Cellular retinoic acid-binding protein 2 is a small intracellular carrier of retinoic acid. The site addressed here was a largely hydrophobic helical stretch of its surface, together with the neighbouring loops.

Target sequence: MPNFSGNWKIIRSENFEELLKVLGVNVMLRKIAVAAASKPAVEIKQEGDTFYIKTSTTVRTTEINFKVGEEFEEQTVDGRPCKSLVKWESENKMVCEQKLLKGEGPKTSWTRELTNDGELILTMTADDVVCTRVYVRE

Starting design, a 68-residue minibinder: EIEILKERVVEDDEGVKAFIKFYRKGGKYWIRVIVKDKKGVRLKLLINEDNPFYEELKKFLKRYFNIN

A model of the two together, with the target as the first chain:
């Protein structure tokens, strides 16, 4: 049975700046964030459908706790509060839909998937732009 | 004790301000960046030369903001 638990180190990131651009992030903020947040470290603790995920960069650290199937609050990648709901798409892939608590903006979501070769793939989507980040266990 | 080496405040045409400081403290070189807009502080980072990304961030900031 696949388990997401571990300390994960990023090996590839694609379209992060384009994601921030679609979300309306100012150009100076985008450039600095890309330069400073290039190598996030991720810690995941999973017990059944219950998850703790900590993401650390030089810019900020976030922590989320959730149970698959139960709504929880977090922030979109550009920092706006949202309501999130994670569902299993398959044994190895979870999908999260997000709804802003206030205001309007691009539709956002994320996925996390374990591949057969031991990679963790994070996608972050805003409208039609997809940012892909790939991690391996340390 | 803090020795400020370089400071730069940049404002773009959207009113976003970046405050960039290079300084020496405790025998080490530091970078601090704060970015603010009308909603408040949007980004804050602080690293010193022990951080493996220090040199790349320094080069980026000096190039992007024309800091000598």
């Amino acid at each position: 049975m696949p388990n997401f638990s571990g300390n994960w180190k990023i090996i590839r990131s694609e379209n992060f700046e384009e994601l921030l651009k679609v979300l309306g992030v100012n150009v100076m903020l985008r450039k600095i964030a890309v330069a400073a947040a290039s190598k996030p470290a991720v810690e995941i603790k999973q017990e059944g459908d219950t998850f703790y995920i900590k993401t650390s960069t030089t810019v900020r650290t976030t922590e989320i706790n959730f149970k698959v199937g139960e709504e929880f609050e977090e922030q979109t990648v550009d920092g706006r509060p949202c309501k999130s709901l994670v569902k299993w798409e398959s044994e190895n892939k979870m999908v999260c839909e997000q709804k802003l608590l206030k205001g309007e903006g691009p539709k956002t979501s994320w996925t996390r998937e374990l591949t057969n070769d031991g990679e963790l793939i994070l996608t972050m989507t805003a409208d039609d732009v997809v940012c892909t980040r790939v991690y391996v266990r340390e | 004790e803090i020795e400020i080496l370089k400071e730069r405040v940049v404002e773009d045409d959207e009113g976003v301000k970046a405050f960039i400081k290079f300084y020496r403290k405790g025998g080490k070189y530091w970078i601090r960046v704060i970015v603010k807009d009308k909603k408040g502080v949007r980004l804050k980072l602080l690293i010193n030369e022990d951080n493996p990304f220090y040199e790349e961030l320094k080069k980026f900031l000096k190039r992007y903001f024309n800091i000598n």

All structures and binding outcomes described here were predicted by computer, not measured.

In the starting model, the binder's strands covered target Met28 and Leu29, with binder Leu43 also reaching target Ile32 and Val59. Binder Asp12 and Glu14 hydrogen-bonded to target Asn26. The binder's helix laid Phe60, Tyr64 and Phe65 across a patch formed by target Met28, Lys31, Ile32 and Ala35. Each candidate was built on, and compared with, the best design so far, called the reference.

Predicted binding after p.Lys44Leu + p.Tyr64Gly was far worse than that of the starting reference. Binder Lys44 had only grazed target Val59, while Tyr64 had rested against target Lys31. The candidate could not be placed reliably on the target. Glycine removes side-chain packing and tends to destabilize helices, which made it a plausible cause, although the two changes were not separated.

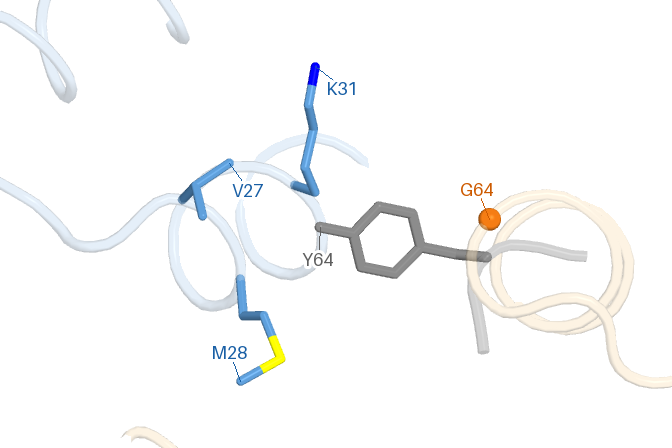
Binder change p.Tyr64Gly near target Val27, Met28 and Lys31, with the old side chain in gray, the new residue in orange and the target's residues in blue. Dashes in these pictures mark polar contacts in a single prediction; the text goes by what most predictions agree on, which may be fewer bonds.

The read on p.Phe60Asp was a loss in predicted affinity. The binder's ring had spanned target Lys31, Ile32 and Ala35, whereas aspartate reached only Ala35. Binder Leu57 gained contact with target Ala35 and Ala36, but this apparently did not make up for putting a short, charged group on a mostly nonpolar patch.

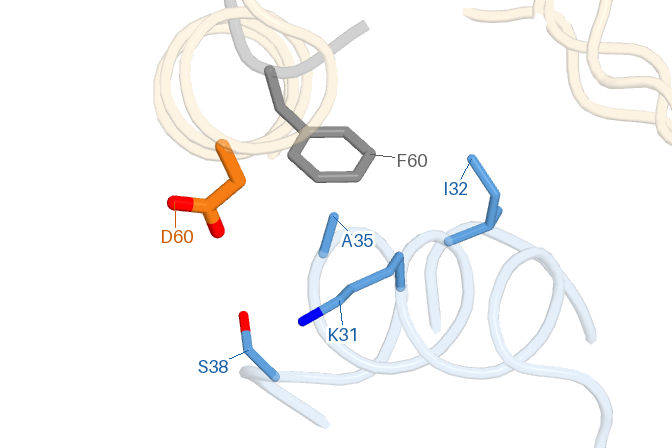
Binder change p.Phe60Asp beside target Lys31, Ile32, Ala35 and Ser38.

Carrying p.Val35Phe + p.Tyr64Ala, the binder was predicted to bind far worse than the reference. Binder Val35 had sat against target Leu29 and Tyr64 against target Lys31, and no dependable complex emerged after their replacement. Phenylalanine may have crowded the strand position, alanine may have left the helix short of packing, or both.

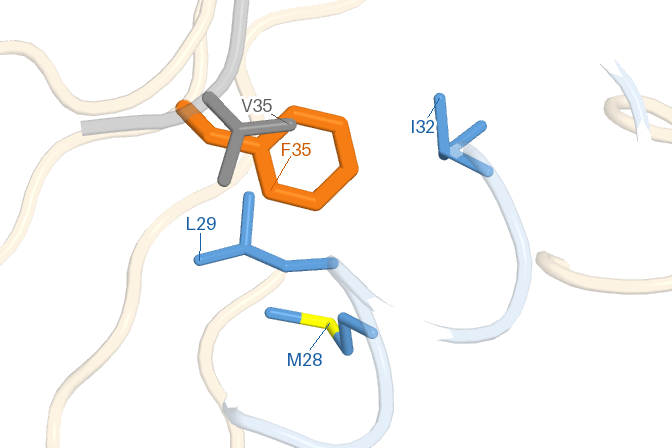
Binder change p.Val35Phe with target Met28, Leu29 and Ile32.

With p.Val16Leu + p.Phe60Trp, computed binding deteriorated sharply relative to the reference. Binder Val16 had touched target Asn26 and Met28, and Phe60 had lain along the target's helix. Both replacements were hydrophobic but larger, so overfilling was a reasonable guess, though the modelled arrangement was too uncertain to show it.

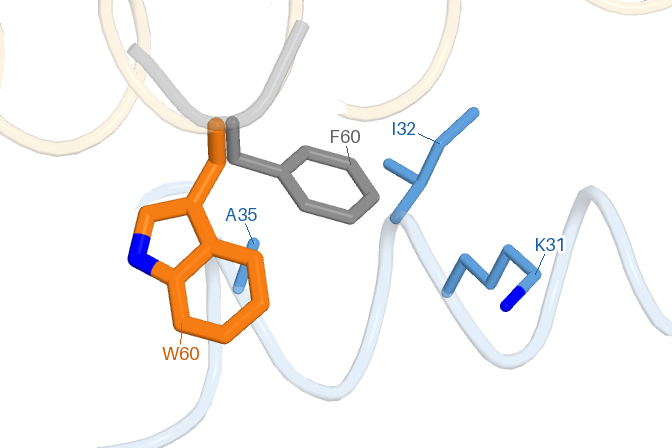
Binder change p.Phe60Trp facing target Lys31, Ile32 and Ala35.

Modelled binding after p.Lys44Arg was on par with that of the reference, and the change was not kept. The lysine, on the binder's fourth strand, had just brushed target Val59, and arginine made no lasting contact. Exchanging one long, positive side chain for another seemed to matter little at this margin.

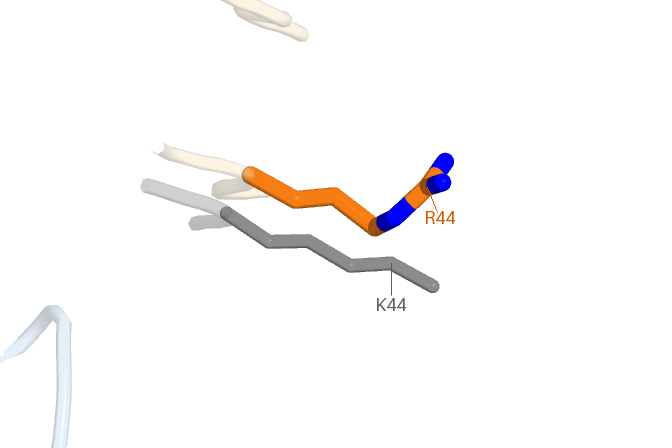
Binder change p.Lys44Arg, with no target residue near enough to be drawn.

For p.Arg63Asn + p.Tyr64Leu, the prediction was a loss in affinity. Binder position 63 had no steady hold on the target before or after. At position 64, leucine scarcely reached target Lys31, against which tyrosine had packed. An aromatic ring can lie along the hydrocarbon part of a lysine, so its removal was the likelier cause, though an effect of Asn63 on the binder's helix remained possible.

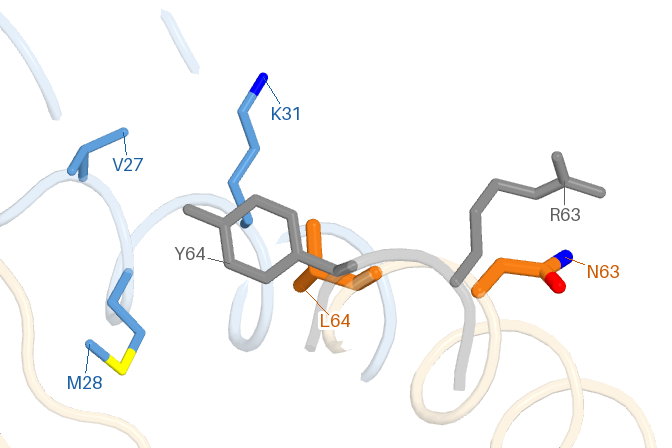
Binder changes p.Arg63Asn + p.Tyr64Leu near target Val27, Met28 and Lys31.

Carrying p.Leu45Met, the binder was expected to bind like the reference. Binder Leu45 had lightly touched target Ile32, Ala36 and Thr58, and the flexible methionine settled more firmly against Ala36, Thr58 and Val59. The contacts did not explain why closer packing brought no gain, and leucine stayed.

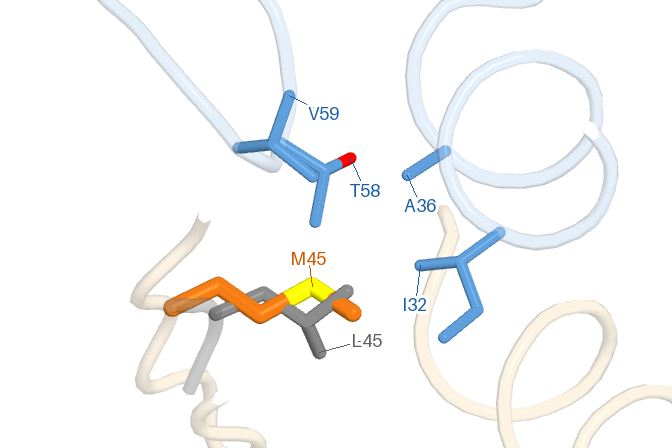
Binder change p.Leu45Met among target Ile32, Ala36, Thr58 and Val59.

With p.Leu57Ile, predicted binding improved, and this candidate became the reference. On the binder's helix, leucine had only skimmed target Ala35. Isoleucine packed against target Ala36 and Thr58, and binder Leu45 also closed onto Thr58. The two isomers differ in where they branch, so the gain probably came from a shape better suited to the space between the target's helix and loop.

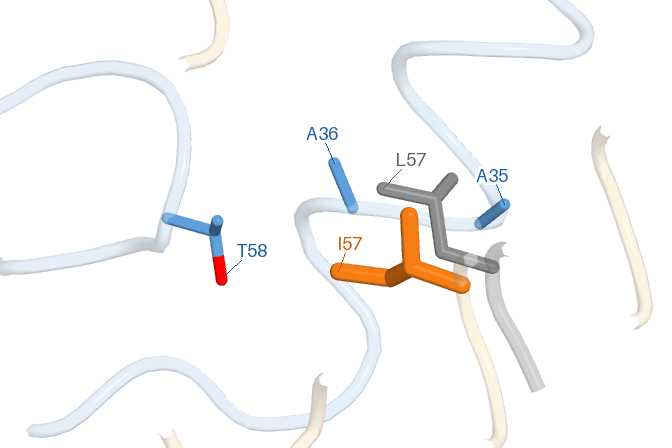
Binder change p.Leu57Ile beside target Ala35, Ala36 and Thr58.

Computed binding after p.Leu43Asn was far worse than that of the new reference. Binder Leu43 had bridged target Leu29, Ile32 and Val59, and the candidate had no trustworthy bound structure. Asparagine is close to leucine in size, but these nonpolar neighbours presumably offered its amide nothing to replace hydrogen bonds with water.

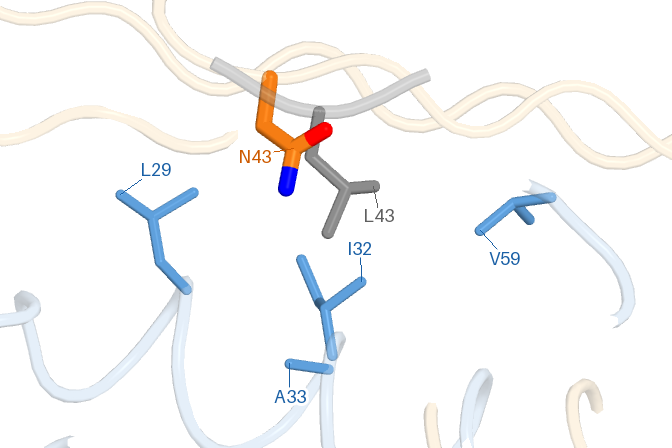
Binder change p.Leu43Asn among target Leu29, Ile32, Ala33 and Val59.

The read on p.Tyr64Phe was a loss in modelled affinity. The binder's ring still lay against target Lys31 and now met Met28 as well, so the contacts did not account for the decline. Tyrosine's hydroxyl may have suited a partly exposed position, although no hydrogen bond from it to the target had been seen.

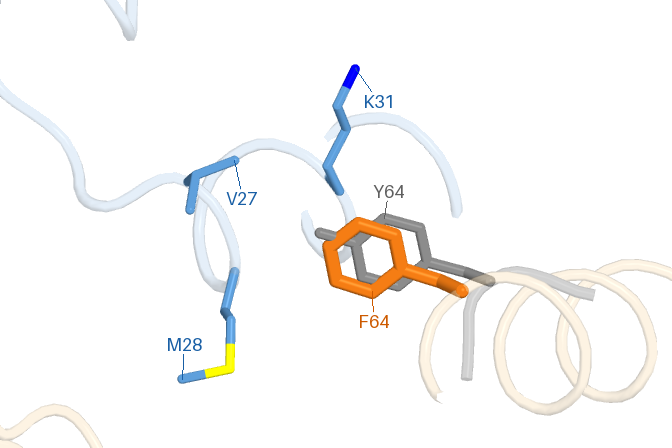
Binder change p.Tyr64Phe near target Val27, Met28 and Lys31.

Carrying p.Leu43Tyr + p.Phe60Leu, the binder was predicted to bind much worse than the reference. Both original binder residues had pressed on target Ile32, one from a strand and one from the helix, and the new complex was too uncertain to read. Tyrosine may have been too bulky or polar for the first position, or leucine too small for the second.

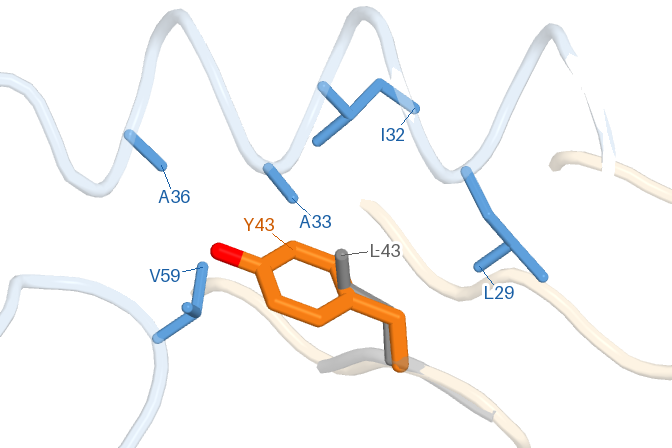
Binder change p.Leu43Tyr, overlaid on the reference's pose, with target Leu29, Ile32, Ala33, Ala36 and Val59.

With p.Tyr23Phe + p.Val35Ala, modelled binding deteriorated relative to the reference. Binder position 23 made no persistent target contact in either form. Ala35 in the binder hardly reached target Leu29, and binder Leu43 lost its contact with that residue while Val16 gained one. Looser packing around Leu29 or an effect of Phe23 within the binder could have been responsible.

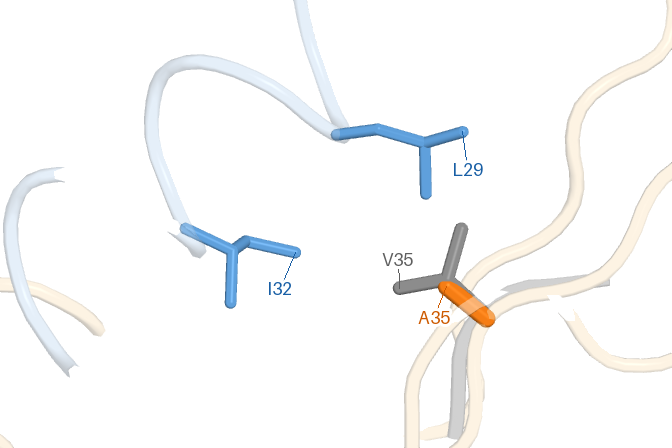
Binder change p.Val35Ala beside target Leu29 and Ile32.

Predicted binding after p.Asp12Trp + p.Arg42Ser was far worse than that of the reference. Binder Asp12 had hydrogen-bonded to target Asn26 and touched Met28, while Arg42 had leaned on target Leu29. No convincing placement was found for the candidate. Tryptophan cannot accept a hydrogen bond as aspartate does, and serine lacks arginine's reach, so either could have contributed.

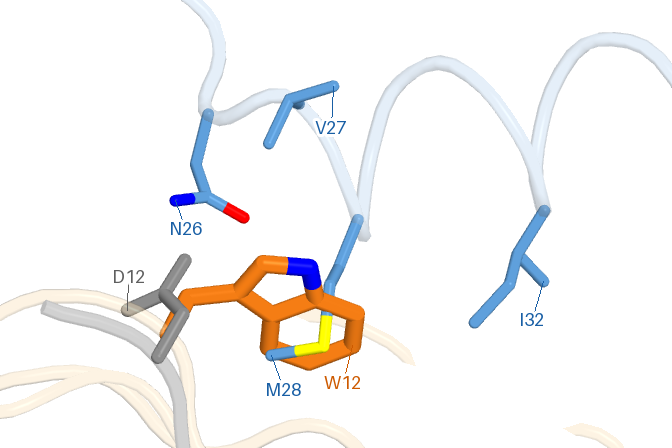
Binder change p.Asp12Trp, overlaid on the reference's pose, with target Asn26, Val27, Met28 and Ile32.

For p.Ala18Val + p.Phe53Gln, the prediction was a gain in affinity, and both changes joined Ile57 in the reference. Binder Val18 kept alanine's contact with target Met28 and extended to Ile32. Binder Gln53 exchanged the ring's packing against target Lys39 for hydrogen bonds to Ser38 and Thr58. Each change plausibly matched its surroundings, with more hydrocarbon against the target's helix and an amide beside its loops, but neither was tested alone.

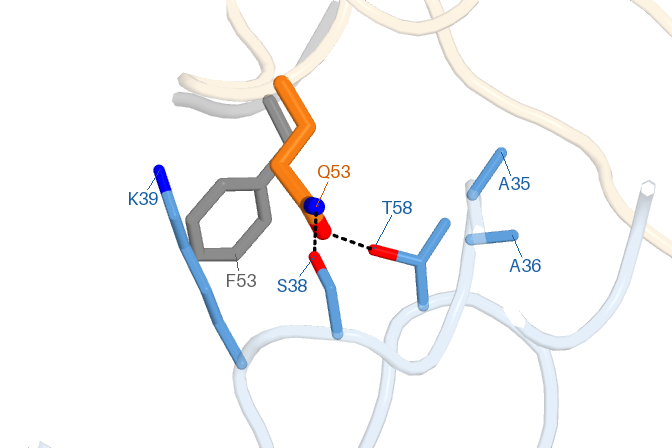
Binder change p.Phe53Gln with target Ala35, Ala36, Ser38, Lys39 and Thr58.

Carrying p.Val35Ala as its only new change, the binder was expected to bind like the updated reference, which kept its valine. As before, binder position 35 drew back from target Leu29, Leu43 lost that contact and Val16 picked it up. The earlier decline may therefore have involved p.Tyr23Phe, or the newer reference may have tolerated alanine better.

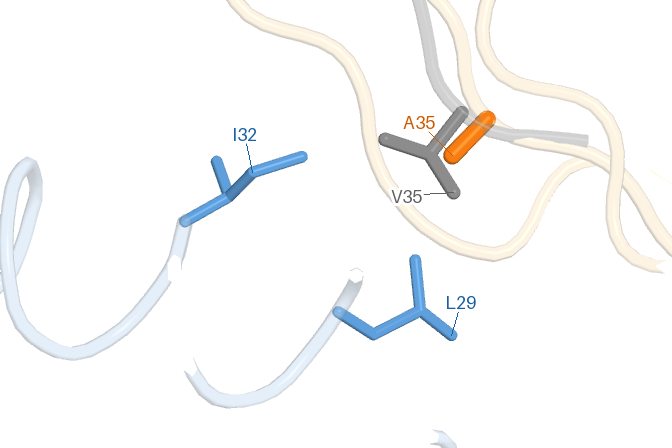
Binder change p.Val35Ala with target Leu29 and Ile32.

With p.Val10Phe, computed binding remained essentially unchanged, and the reference stood. Binder Val10 had rested on target Met28, whereas phenylalanine found no stable contact. The loss seemed affordable, perhaps because binder Asp12, Val16 and Val18 also covered that methionine.

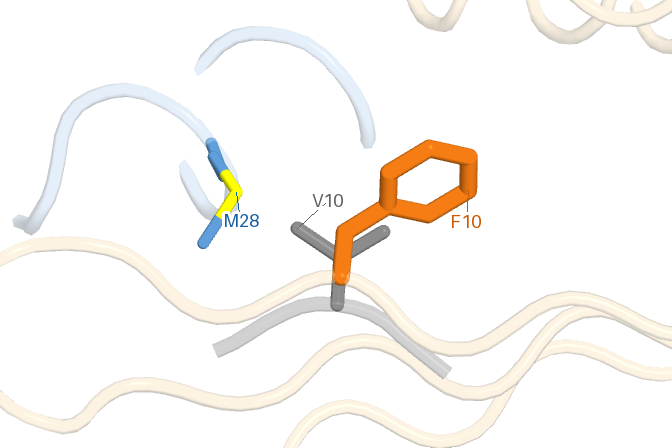
Binder change p.Val10Phe near target Met28.

Modelled binding after p.Phe65Tyr was far worse than that of the reference. Binder Phe65 had packed against target Ile32. Tyrosine kept that contact, touched target Met28 and hydrogen-bonded to its backbone, so the contacts alone did not explain the drop. Burying the hydroxyl, or shifting the ring to make room for it, may have cost more than the new bond returned.

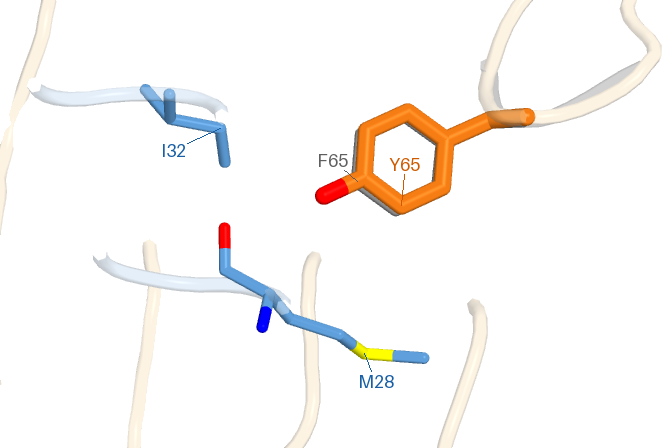
Binder change p.Phe65Tyr beside target Met28 and Ile32.

The read on p.Arg42Lys was no real difference in predicted affinity, and arginine was retained. Both binder side chains lay against target Leu29, which suggested that the long hydrocarbon stem they share was enough for this contact.

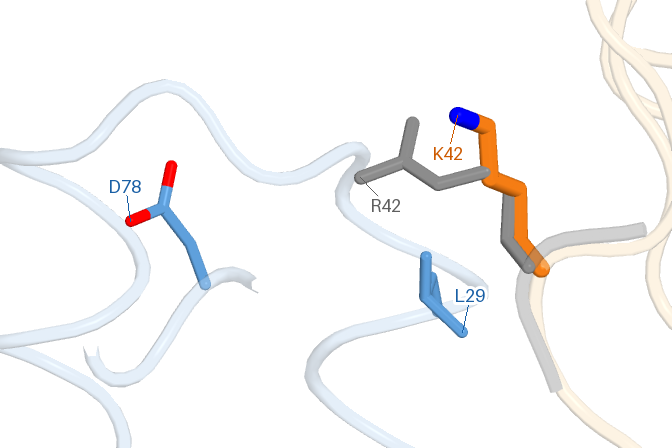
Binder change p.Arg42Lys with target Leu29 and Asp78.

The best design overall carried p.Ala18Val + p.Phe53Gln + p.Leu57Ile and was predicted to bind far better than the start. Its interface was modelled with confidence. Binder Val18 and Gln53 held their new contacts, Ile57 rested on target Ala36, and binder Glu56 formed a salt bridge with target Lys39.

Final sequence: EIEILKERVVEDDEGVKVFIKFYRKGGKYWIRVIVKDKKGVRLKLLINEDNPQYEEIKKFLKRYFNIN

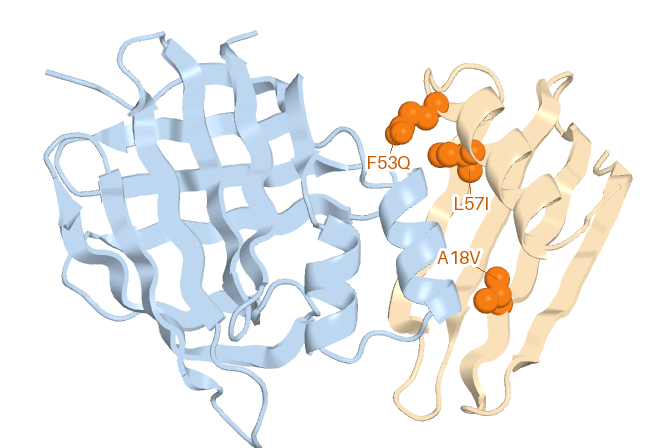
The whole final complex, with the target in pale blue, the binder in pale orange and the side chains from p.Ala18Val + p.Phe53Gln + p.Leu57Ile as orange spheres.

Taken together, the predictions favored a closely fitted hydrophobic surface over target Met28, Leu29 and Ile32, bordered by polar partners for the loops. Single changes gave the clearest support to the binder's aliphatic Leu43, aromatic Phe60 and Phe65, tyrosine at position 64 beside target Lys31, and beta-branched Ile57 against target Ala36. Binder Val18 and Gln53 were favored as a pair, supplying compact packing on target Ile32 and hydrogen bonds to Ser38 and Thr58. Keeping the binder's Asp12 near target Asn26 and a long side chain at position 42 also looked prudent, on less direct evidence, while binder positions 10, 35, 44 and 45 each tolerated a substitution.

The predictions disfavored polar replacements at binder positions 43 and 60, adding a hydroxyl at 65 and removing one at 64. Larger aromatic residues at 12, 35, 43 or 60 also fared badly, though always alongside a second change. Extra contacts alone did not ensure better predicted binding, and the gains appeared to come where a side chain's shape and polarity suited the part of the target it faced.